# Reading a nanobody interface through its mutations

The target is a pentapeptide repeat-containing protein from Nostoc sphaeroides, possibly a single domain of it.

Target sequence: MRPHTAFRLCLYSSQKLQGANLVGALLFEVDLSEADLTGVDLTEAHLEKASLQGATLKGASFDSAELLQTNLSGADLTRADLSFTRLKEAIIFDTKFQDACYNRLTKFSQGFDPVSAGMRWIDID

Starting nanobody, numbered sequentially rather than by an antibody scheme: QVQLQESGGGLVQAGGSLRLSCAASGSIGIIDLMGWYRQAPGKQREFVAISIGDFISYAGSVKGRFTISRDNAKNTVYLQMNSLEPEDTAVYYCNVLHNGRTYWGQGTQVTVSA

Modelled complex:
């Protein structure tokens, strides 16, 4: 089930950011540390065990992406779309989530509080 | 539809070099991602190198020895493998992402003897 047009507002400014189209990409174990991935579309991507340590991911979409055990330490996910994203066991030390979007199907690492992290809830019902 | 043609594998002694290539063909425009994975006997397929536009990344075990490059006019990705070690023995697979679909090559065997 895909979100309605309202979920496009998770990217703030409604602007179309420059970035590679990586929809559905297989990126398991890839080292993307320190990469500038601003505005990249990672919808449905597979990033299991990948490293995004210190990466810039402002406004990136992770809609329905798999981030099991992904290293996001120090990454900047400001205004990213984390709708339906599976972040179980992801490493999120010093990760910025300000204004990133999530919904009831987003799966976070144990003990993570998206509200305290400054994330925005998106009602998909 | 994308078709991948891999070449360049073979048998080489430790310390030697091989160059793999993978040409993508079909009715395709620009390819966003091209890369290499490998699978050794009894092991899971693992990442080797990737090119996403101008961004390039390597697995730690091959950094400094392997070089990925691409020729966008030919939609071809290359893997130059120098200072090969027996632990590099594996089937190497080309990986391409185009229009949200992933394509794999048939695999090419690289065997590094001591």
């Amino acid at each position: 089930m895909r979100p309605h047009t309202a979920f496009r507002l998770c990217l703030y400014s409604s602007q179309k950011l420059q970035g590679a189209n990586l929809v559905g990409a297989l990126l398991f174990e890839v080292d993307l540390s320190e990469a500038d991935l601003t505005g990249v579309d990672l919808t449905e991507a597979h990033l299991e065990k990948a490293s995004l340590q210190g990466a810039t991911l402002k406004g990136a979409s992770f809609d329905s992406a798999e981030l099991l055990q992904t290293n996001l330490s120090g990454a900047d996910l400001t205004r990213a779309d984390l709708s339906f994203t599976r972040l179980k066991e992801a490493i999120i030390f010093d990760t910025k989530f300000q204004d990133a979007c999530y919904n009831r199907l987003t799966k976070f690492s144990q003990g993570f509080d998206p509200v305290s992290a400054g994330m925005r809830w998106i009602d998909i019902d | 539809q994308v078709q991948l043609q891999e070449s360049g594998g073979g048998l080489v002694q430790a310390g030697g070099s091989l160059r793999l290539s993978c040409a993508a063909s079909g009715s395709i425009g620009i390819i966003d991602l091209m890369g290499w994975y490998r699978q050794a006997p009894g092991k899971q397929r693992e990442f080797v190198a990737i090119s996403i536009g101008d961004f390039i990344s390597y697995a730690g075990s091959v950094k400094g020895r392997f070089t990925i490059s691409r020729d966008n006019a030919k939609n071809t990705v290359y893997l130059q493998m120098n200072s090969l070690e027996p632990e590099d023995t594996a089937v190497y697979y080309c990986n391409v992402l185009h229009n949200g679909r992933t394509y794999w090559g048939q695999g090419t065997q690289v065997t590094v003897s001591a």

All structures here come from models, and every effect on binding is predicted from them rather than measured.

## Side chains of CDR1 and CDR2

What happens when the nanobody takes Asp32Ser/Leu33Met/Ile50Phe/Ser57Arg across its first two loops? The variant is predicted to bind far more weakly, and the model cannot place it reliably on the target. In the starting design, Asp32 grazes target Asn21, Leu33 rests on target Leu22, Ile50 rests on target Val30, and Ser57 hydrogen-bonds to the backbone of target Asp31. Larger side chains at 50 and 57 may crowd this surface, but no single mutation can be blamed. The starting design remains the incumbent, the best so far.

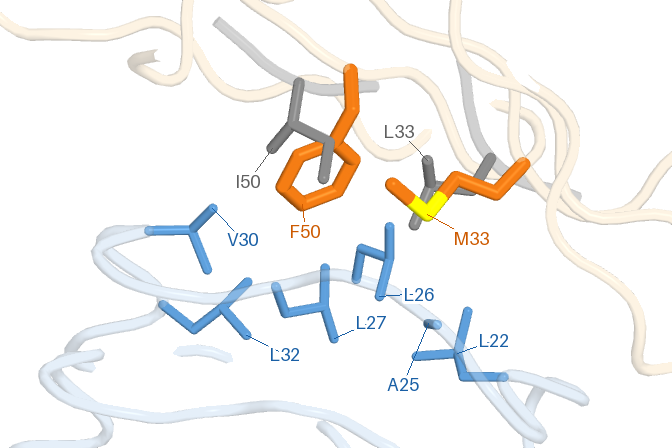
Ile50Phe and Leu33Met beside target Leu22, Leu27 and Val30, with old side chains in gray, new ones in orange and target residues in blue. Throughout, dashed lines are the polar contacts of just the one model drawn; some don't hold up in repeat predictions, and the text doesn't count them.

Does Tyr58Leu, in CDR2, make a difference? Predicted binding is about the same. The tyrosine only brushes target Asp31, and the leucine makes no lasting contact, so the ring probably contributes little. The incumbent keeps Tyr58.

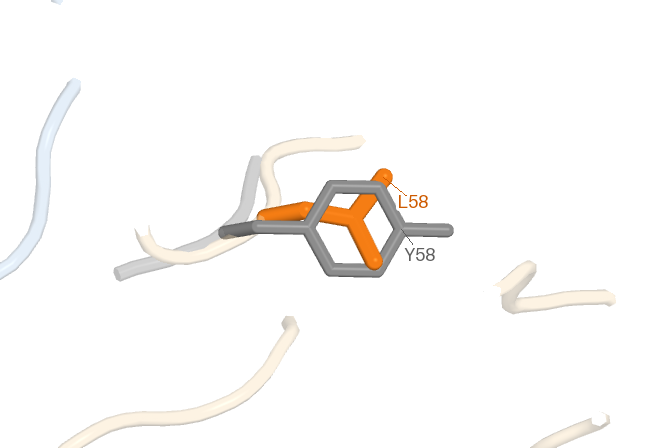
Tyr58Leu, with no target residue near enough to draw.

## CDR3 and CDR2 along the target's loops

What does Gly100Glu do in CDR3? It gives a better predicted binder, which becomes the incumbent. Glycine, with no side chain, only skims target Val23 and Gly24, whereas glutamate lies against Val23. A charged residue beside a valine may seem odd, but glutamate has a hydrocarbon stem that can cover a nonpolar surface while its tip stays in water. That added contact is a plausible source of the gain.

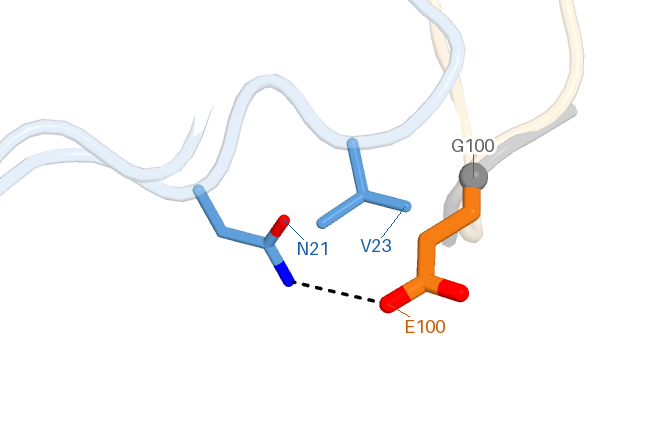
Gly100Glu beside target Asn21 and Val23.

How does Phe55Leu/Ser57Ala/Leu97Ile/Glu100Gln, spanning CDR2 and CDR3, compare? This variant is predicted to bind much more weakly and is dropped. Leu55 still covers target Leu32 and Ala35, and Ile97 still meets target Leu22 and Ala25. But Ala57 has no hydroxyl to bond with the backbone of target Asp31, and Gln100 only grazes target Asn21, Val23 and Asp41.

The changes reach the framework too. Tyr37 loses its packing and backbone hydrogen bond with target Phe28, and Phe47 comes off target Glu29, although the binder's Asp32 gains packing and a backbone bond at target Asn21. Individually modest substitutions seem together to shift how the nanobody sits.

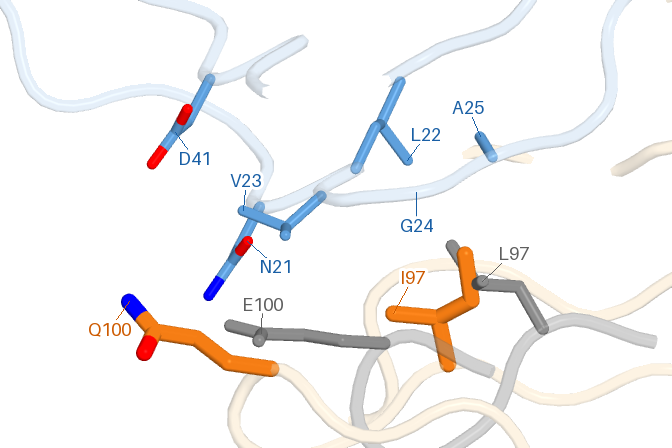
Leu97Ile and Glu100Gln among target Asn21, Leu22, Val23, Ala25 and Asp41.

Is Ile50Val, the removal of one carbon in CDR2, felt at all? The prediction hardly moves. Valine sits against target Val30 as isoleucine does, so either branched, nonpolar side chain appears to suffice. Ile50 stays.

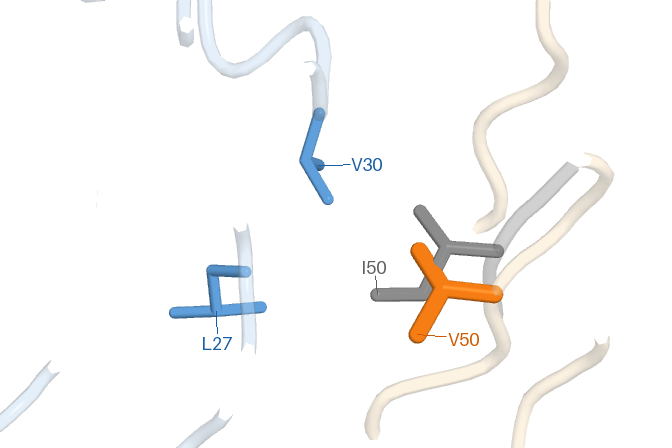
Ile50Val next to target Leu27 and Val30.

What about Ile50Pro/Phe55Pro/Asn95Asp/Thr102Pro, in CDR2 and CDR3? The result is a far poorer predicted binder with no dependable docked position, and it is set aside. The incumbent uses Ile50 against target Val30, Phe55 against target Leu32 and Ala35, and Thr102 against target Leu26, which Asn95 also brushes. Proline restricts the backbone and removes its hydrogen-bond donor, so these loops may be distorted. The new charge at 95 could also play a part.

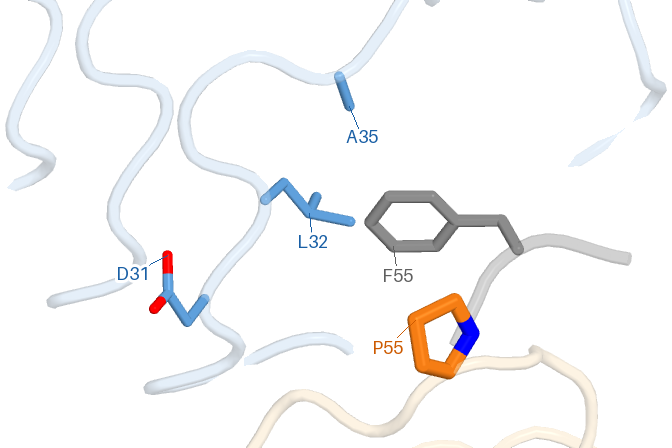
Phe55Pro, with the variant laid onto the earlier design's pose, near target Asp31, Leu32 and Ala35.

How does Thr102Glu fare on its own in CDR3? It is predicted to bind more weakly, so the threonine stays. Both residues lie against target Leu26, and glutamate even adds a hydrogen bond to that residue's backbone. The contacts therefore do not explain the loss. One possibility is that drawing a carboxylate away from water costs more than the bond returns.

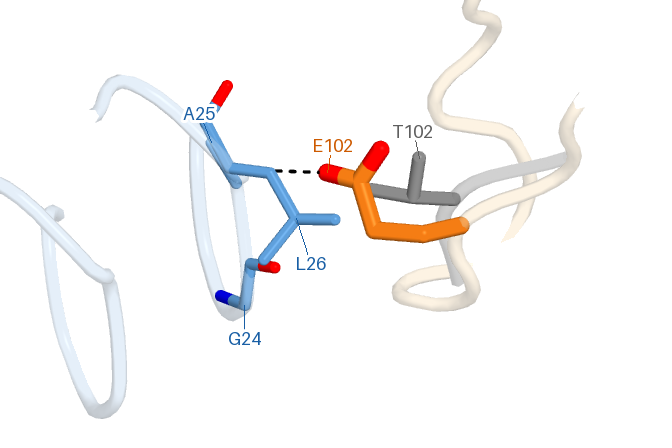
Thr102Glu beside target Gly24, Ala25 and Leu26.

And Ser57Arg by itself, in CDR2? This too is a poorer predicted binder, and Ser57 is retained. Arginine keeps a hydrogen bond to the backbone of target Asp31 and adds packing on that residue, while the binder's Thr102 gains a bond to the backbone of target Gly24. Nothing in these contacts accounts for the decline, though confining a long, flexible side chain may be costly. Setting a positive residue beside an aspartate does not guarantee a gain.

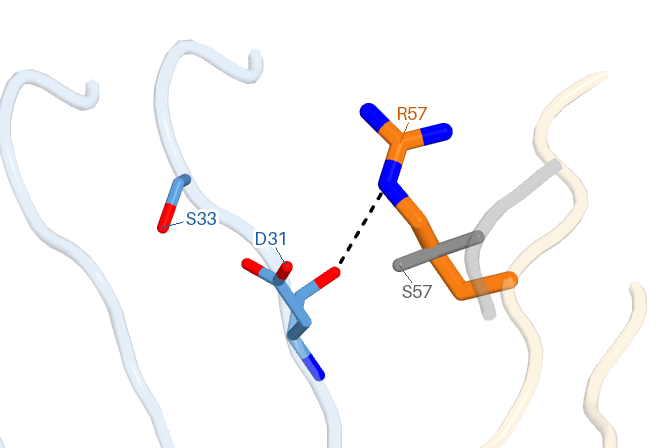
Ser57Arg near target Asp31 and Ser33.

## The edge of CDR1 and the body of CDR3

What follows from Asp32Leu in CDR1? The variant is predicted to bind more tightly and takes over as incumbent. By this stage the aspartate has no consistent contact, and the leucine lightly touches target Ala20, Asn21 and Leu22. Such faint contacts explain little by themselves. Replacing an unpaired charge with a nonpolar group may simply suit the rim of this hydrophobic patch.

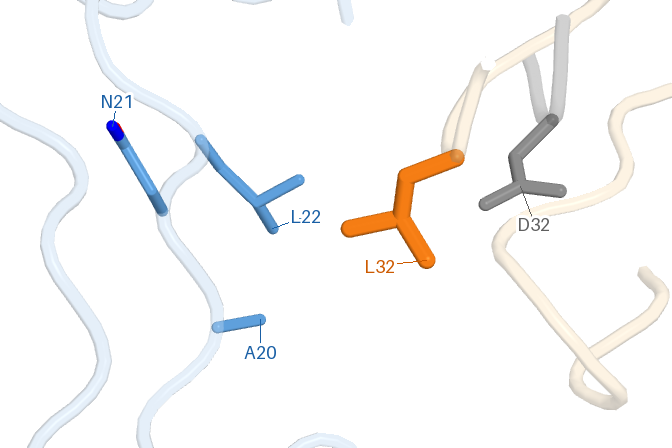
Asp32Leu beside target Ala20, Asn21 and Leu22.

Where does Ile30Asn/Asn95Val/His98Tyr/Thr102Asn, in CDR1 and CDR3, take the design? To a better predicted binder, and all four mutations enter the incumbent. Positions 30 and 98 have no sustained contact before or after, and 95 merely grazes target Leu26 either way.

The visible change is at 102. Threonine by now only skims target Gly24 and Leu26, whereas asparagine hydrogen-bonds to the backbone of both and lies against Ala25 and Leu26. Its short, neutral amide can both donate and accept bonds, which suits exposed backbone. That makes it a likely contributor, though this variant cannot apportion the credit.

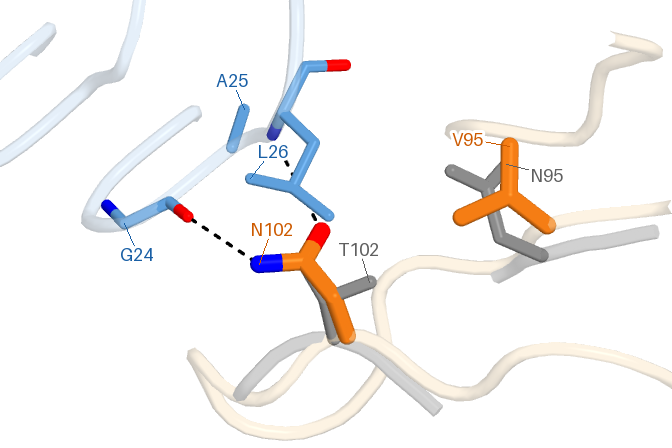
Thr102Asn and Asn95Val along target Gly24, Ala25 and Leu26.

## Contact positions and their neighbours in the loops

How does the interface respond to Phe55Thr/Ser57Tyr/Val95Leu/Glu100Ile, in CDR2 and CDR3? The variant is predicted to bind more weakly and is not kept. Phe55 spans target Leu17, Leu32 and Ala35, while Thr55 holds none of them. Tyr57 takes over Leu32 and Ala35 but gives up the bond to the backbone of target Asp31, and framework Phe47 loses its backbone bond to target Glu29.

Elsewhere, Leu95 settles on target Leu26, Ile100 maintains contact with target Val23, and the binder's Leu33 gains target Leu22. The extra nonpolar contact apparently fails to make up for what is lost.

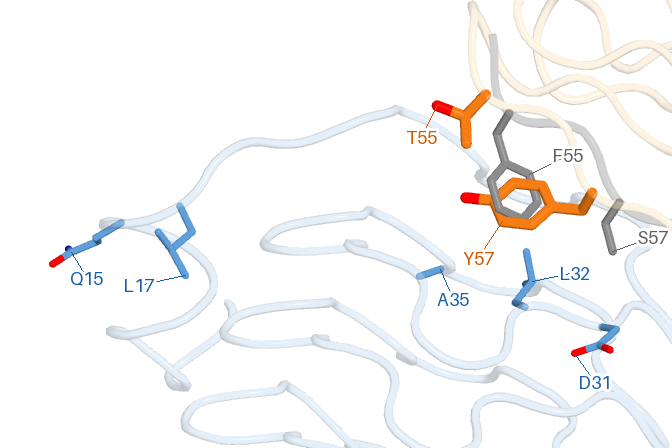
Phe55Thr and Ser57Tyr near target Leu17, Asp31, Leu32 and Ala35.

How much can Leu97Val, a conservative swap in CDR3, matter? A great deal: it is predicted to bind far more weakly, and Leu97 stays. Leucine reaches both target Leu22 and Ala25, but the shorter valine reaches only Ala25. A new hydrogen bond from Glu100 to target Asn21 does not rescue it. Reach to Leu22 thus appears important. The earlier Ile97 preserved that reach, but its companion mutations leave its own merit unknown.

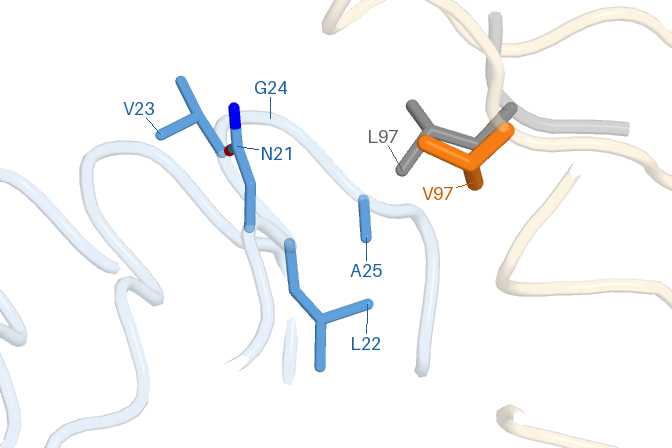
Leu97Val facing the target stretch from Asn21 to Ala25.

What comes of Asn30Ile/Ile56Arg/Val95Asn/Glu100Arg, which touches all three loops and restores two starting residues? It is a poorer predicted binder, leaving the incumbent in place. Positions 30 and 56 remain off the target, 95 still grazes target Leu26, and Arg100 lies on target Val23 as glutamate does. Tyr37 even gains a bond to the backbone of target Leu26. The contacts offer no clear cause, and the added positive charge cannot be separated from the reversions.

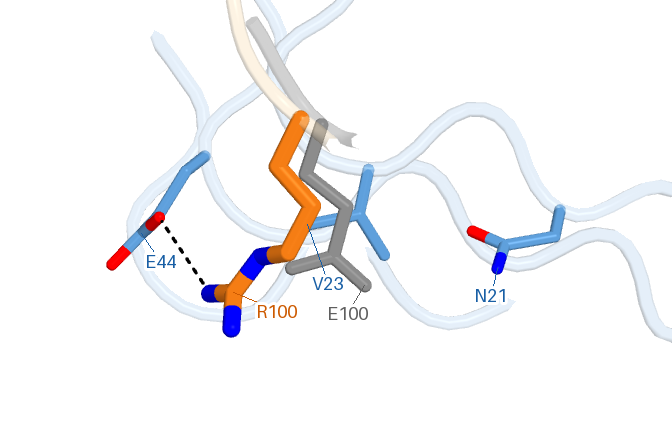
Glu100Arg near target Asn21, Val23 and Glu44.

What if CDR3 takes Asn102Leu, similar in size but nonpolar? The variant is a much poorer predicted binder and is discarded. Leucine still rests on target Leu26, but the bonds to the backbone of Gly24 and Leu26 disappear, along with the packing on Ala25. Framework Tyr37 gains contact with target Leu26 and moves its backbone bond there from Phe28, and Glu100 bonds to target Asn21.

This single mutation supports the idea that the amide anchors CDR3. Since glutamate earlier made a backbone bond here and still fell behind threonine, the position probably wants a compact, uncharged polar group.

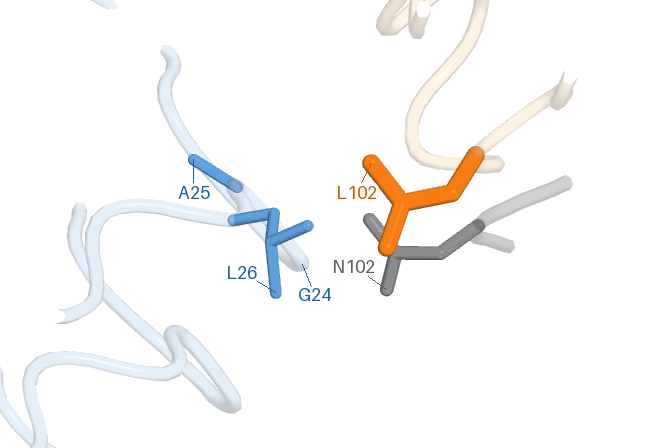
Asn102Leu against target Gly24, Ala25 and Leu26.

Where does Phe55Glu, in CDR2, leave things? Predicted binding is weaker, so Phe55 is kept. The ring covers target Leu17, Leu32 and Ala35, whereas glutamate only brushes Ala35. A charged group is presumably a poor cover for this nonpolar patch.

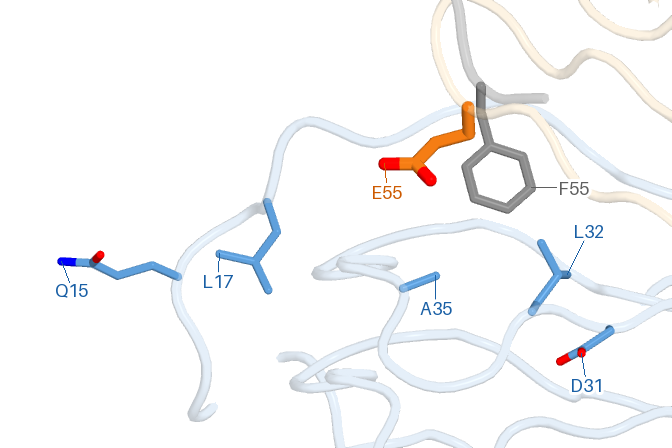
Phe55Glu near target Leu17, Asp31, Leu32 and Ala35.

Does Ile56Leu, one residue along, change anything? The variant is predicted to bind about as tightly as the incumbent, which stands. Neither side chain engages the target consistently, so an exchange of isomers has little to act on.

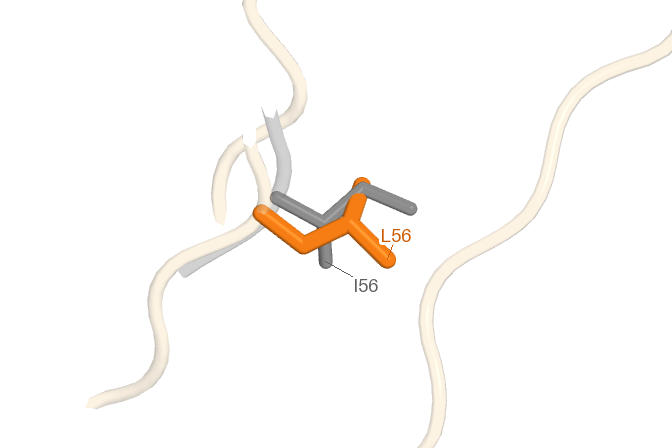
Ile56Leu, with no target residue within drawing range.

## What this target wants

The best design carries Ile30Asn/Asp32Leu/Asn95Val/His98Tyr/Gly100Glu/Thr102Asn. It is predicted to bind far more tightly than the starting nanobody, and its interface is modelled with confidence.

Final sequence: QVQLQESGGGLVQAGGSLRLSCAASGSIGNILLMGWYRQAPGKQREFVAISIGDFISYAGSVKGRFTISRDNAKNTVYLQMNSLEPEDTAVYYCVVLYNERNYWGQGTQVTVSA

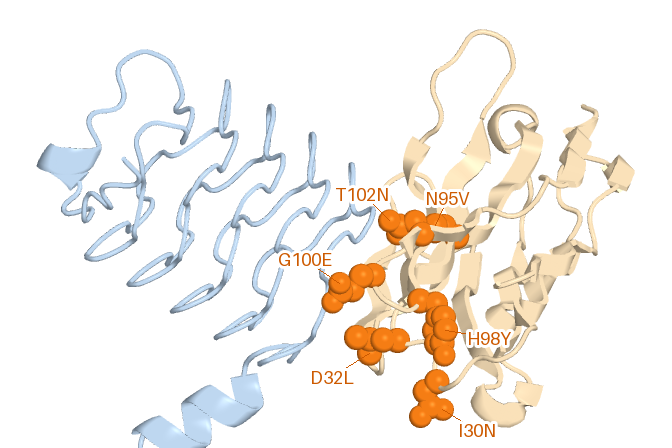
The whole final complex, with the target in pale blue, the binder in pale orange and the side chains that differ from the start as orange spheres.

The predictions favor a binder that covers the nonpolar side chains of the target's loops while hydrogen-bonding to their backbone. In CDR3, that means leucine at 97 to reach target Leu22 and Ala25, asparagine at 102 for the backbone of target Gly24 and Leu26, and glutamate rather than glycine at 100, against target Val23.

In CDR2, they favor phenylalanine at 55 over target Leu17, Leu32 and Ala35, a small serine at 57 for the backbone of target Asp31, and isoleucine or valine at 50 against target Val30. In CDR1, leucine is preferred to aspartate at 32. Framework Tyr37, Phe47 and Trp104, never mutated here, complete the interface along target Leu26 and Phe28 to Val30, while binder positions 56 and 58 tolerate leucine.

The predictions argue against shortening residue 97, placing glutamate at 55 or 102, leucine at 102 or arginine at 57, and introducing several prolines at once. An added contact is not enough, since several variants gain hydrogen bonds and are still predicted to bind more weakly.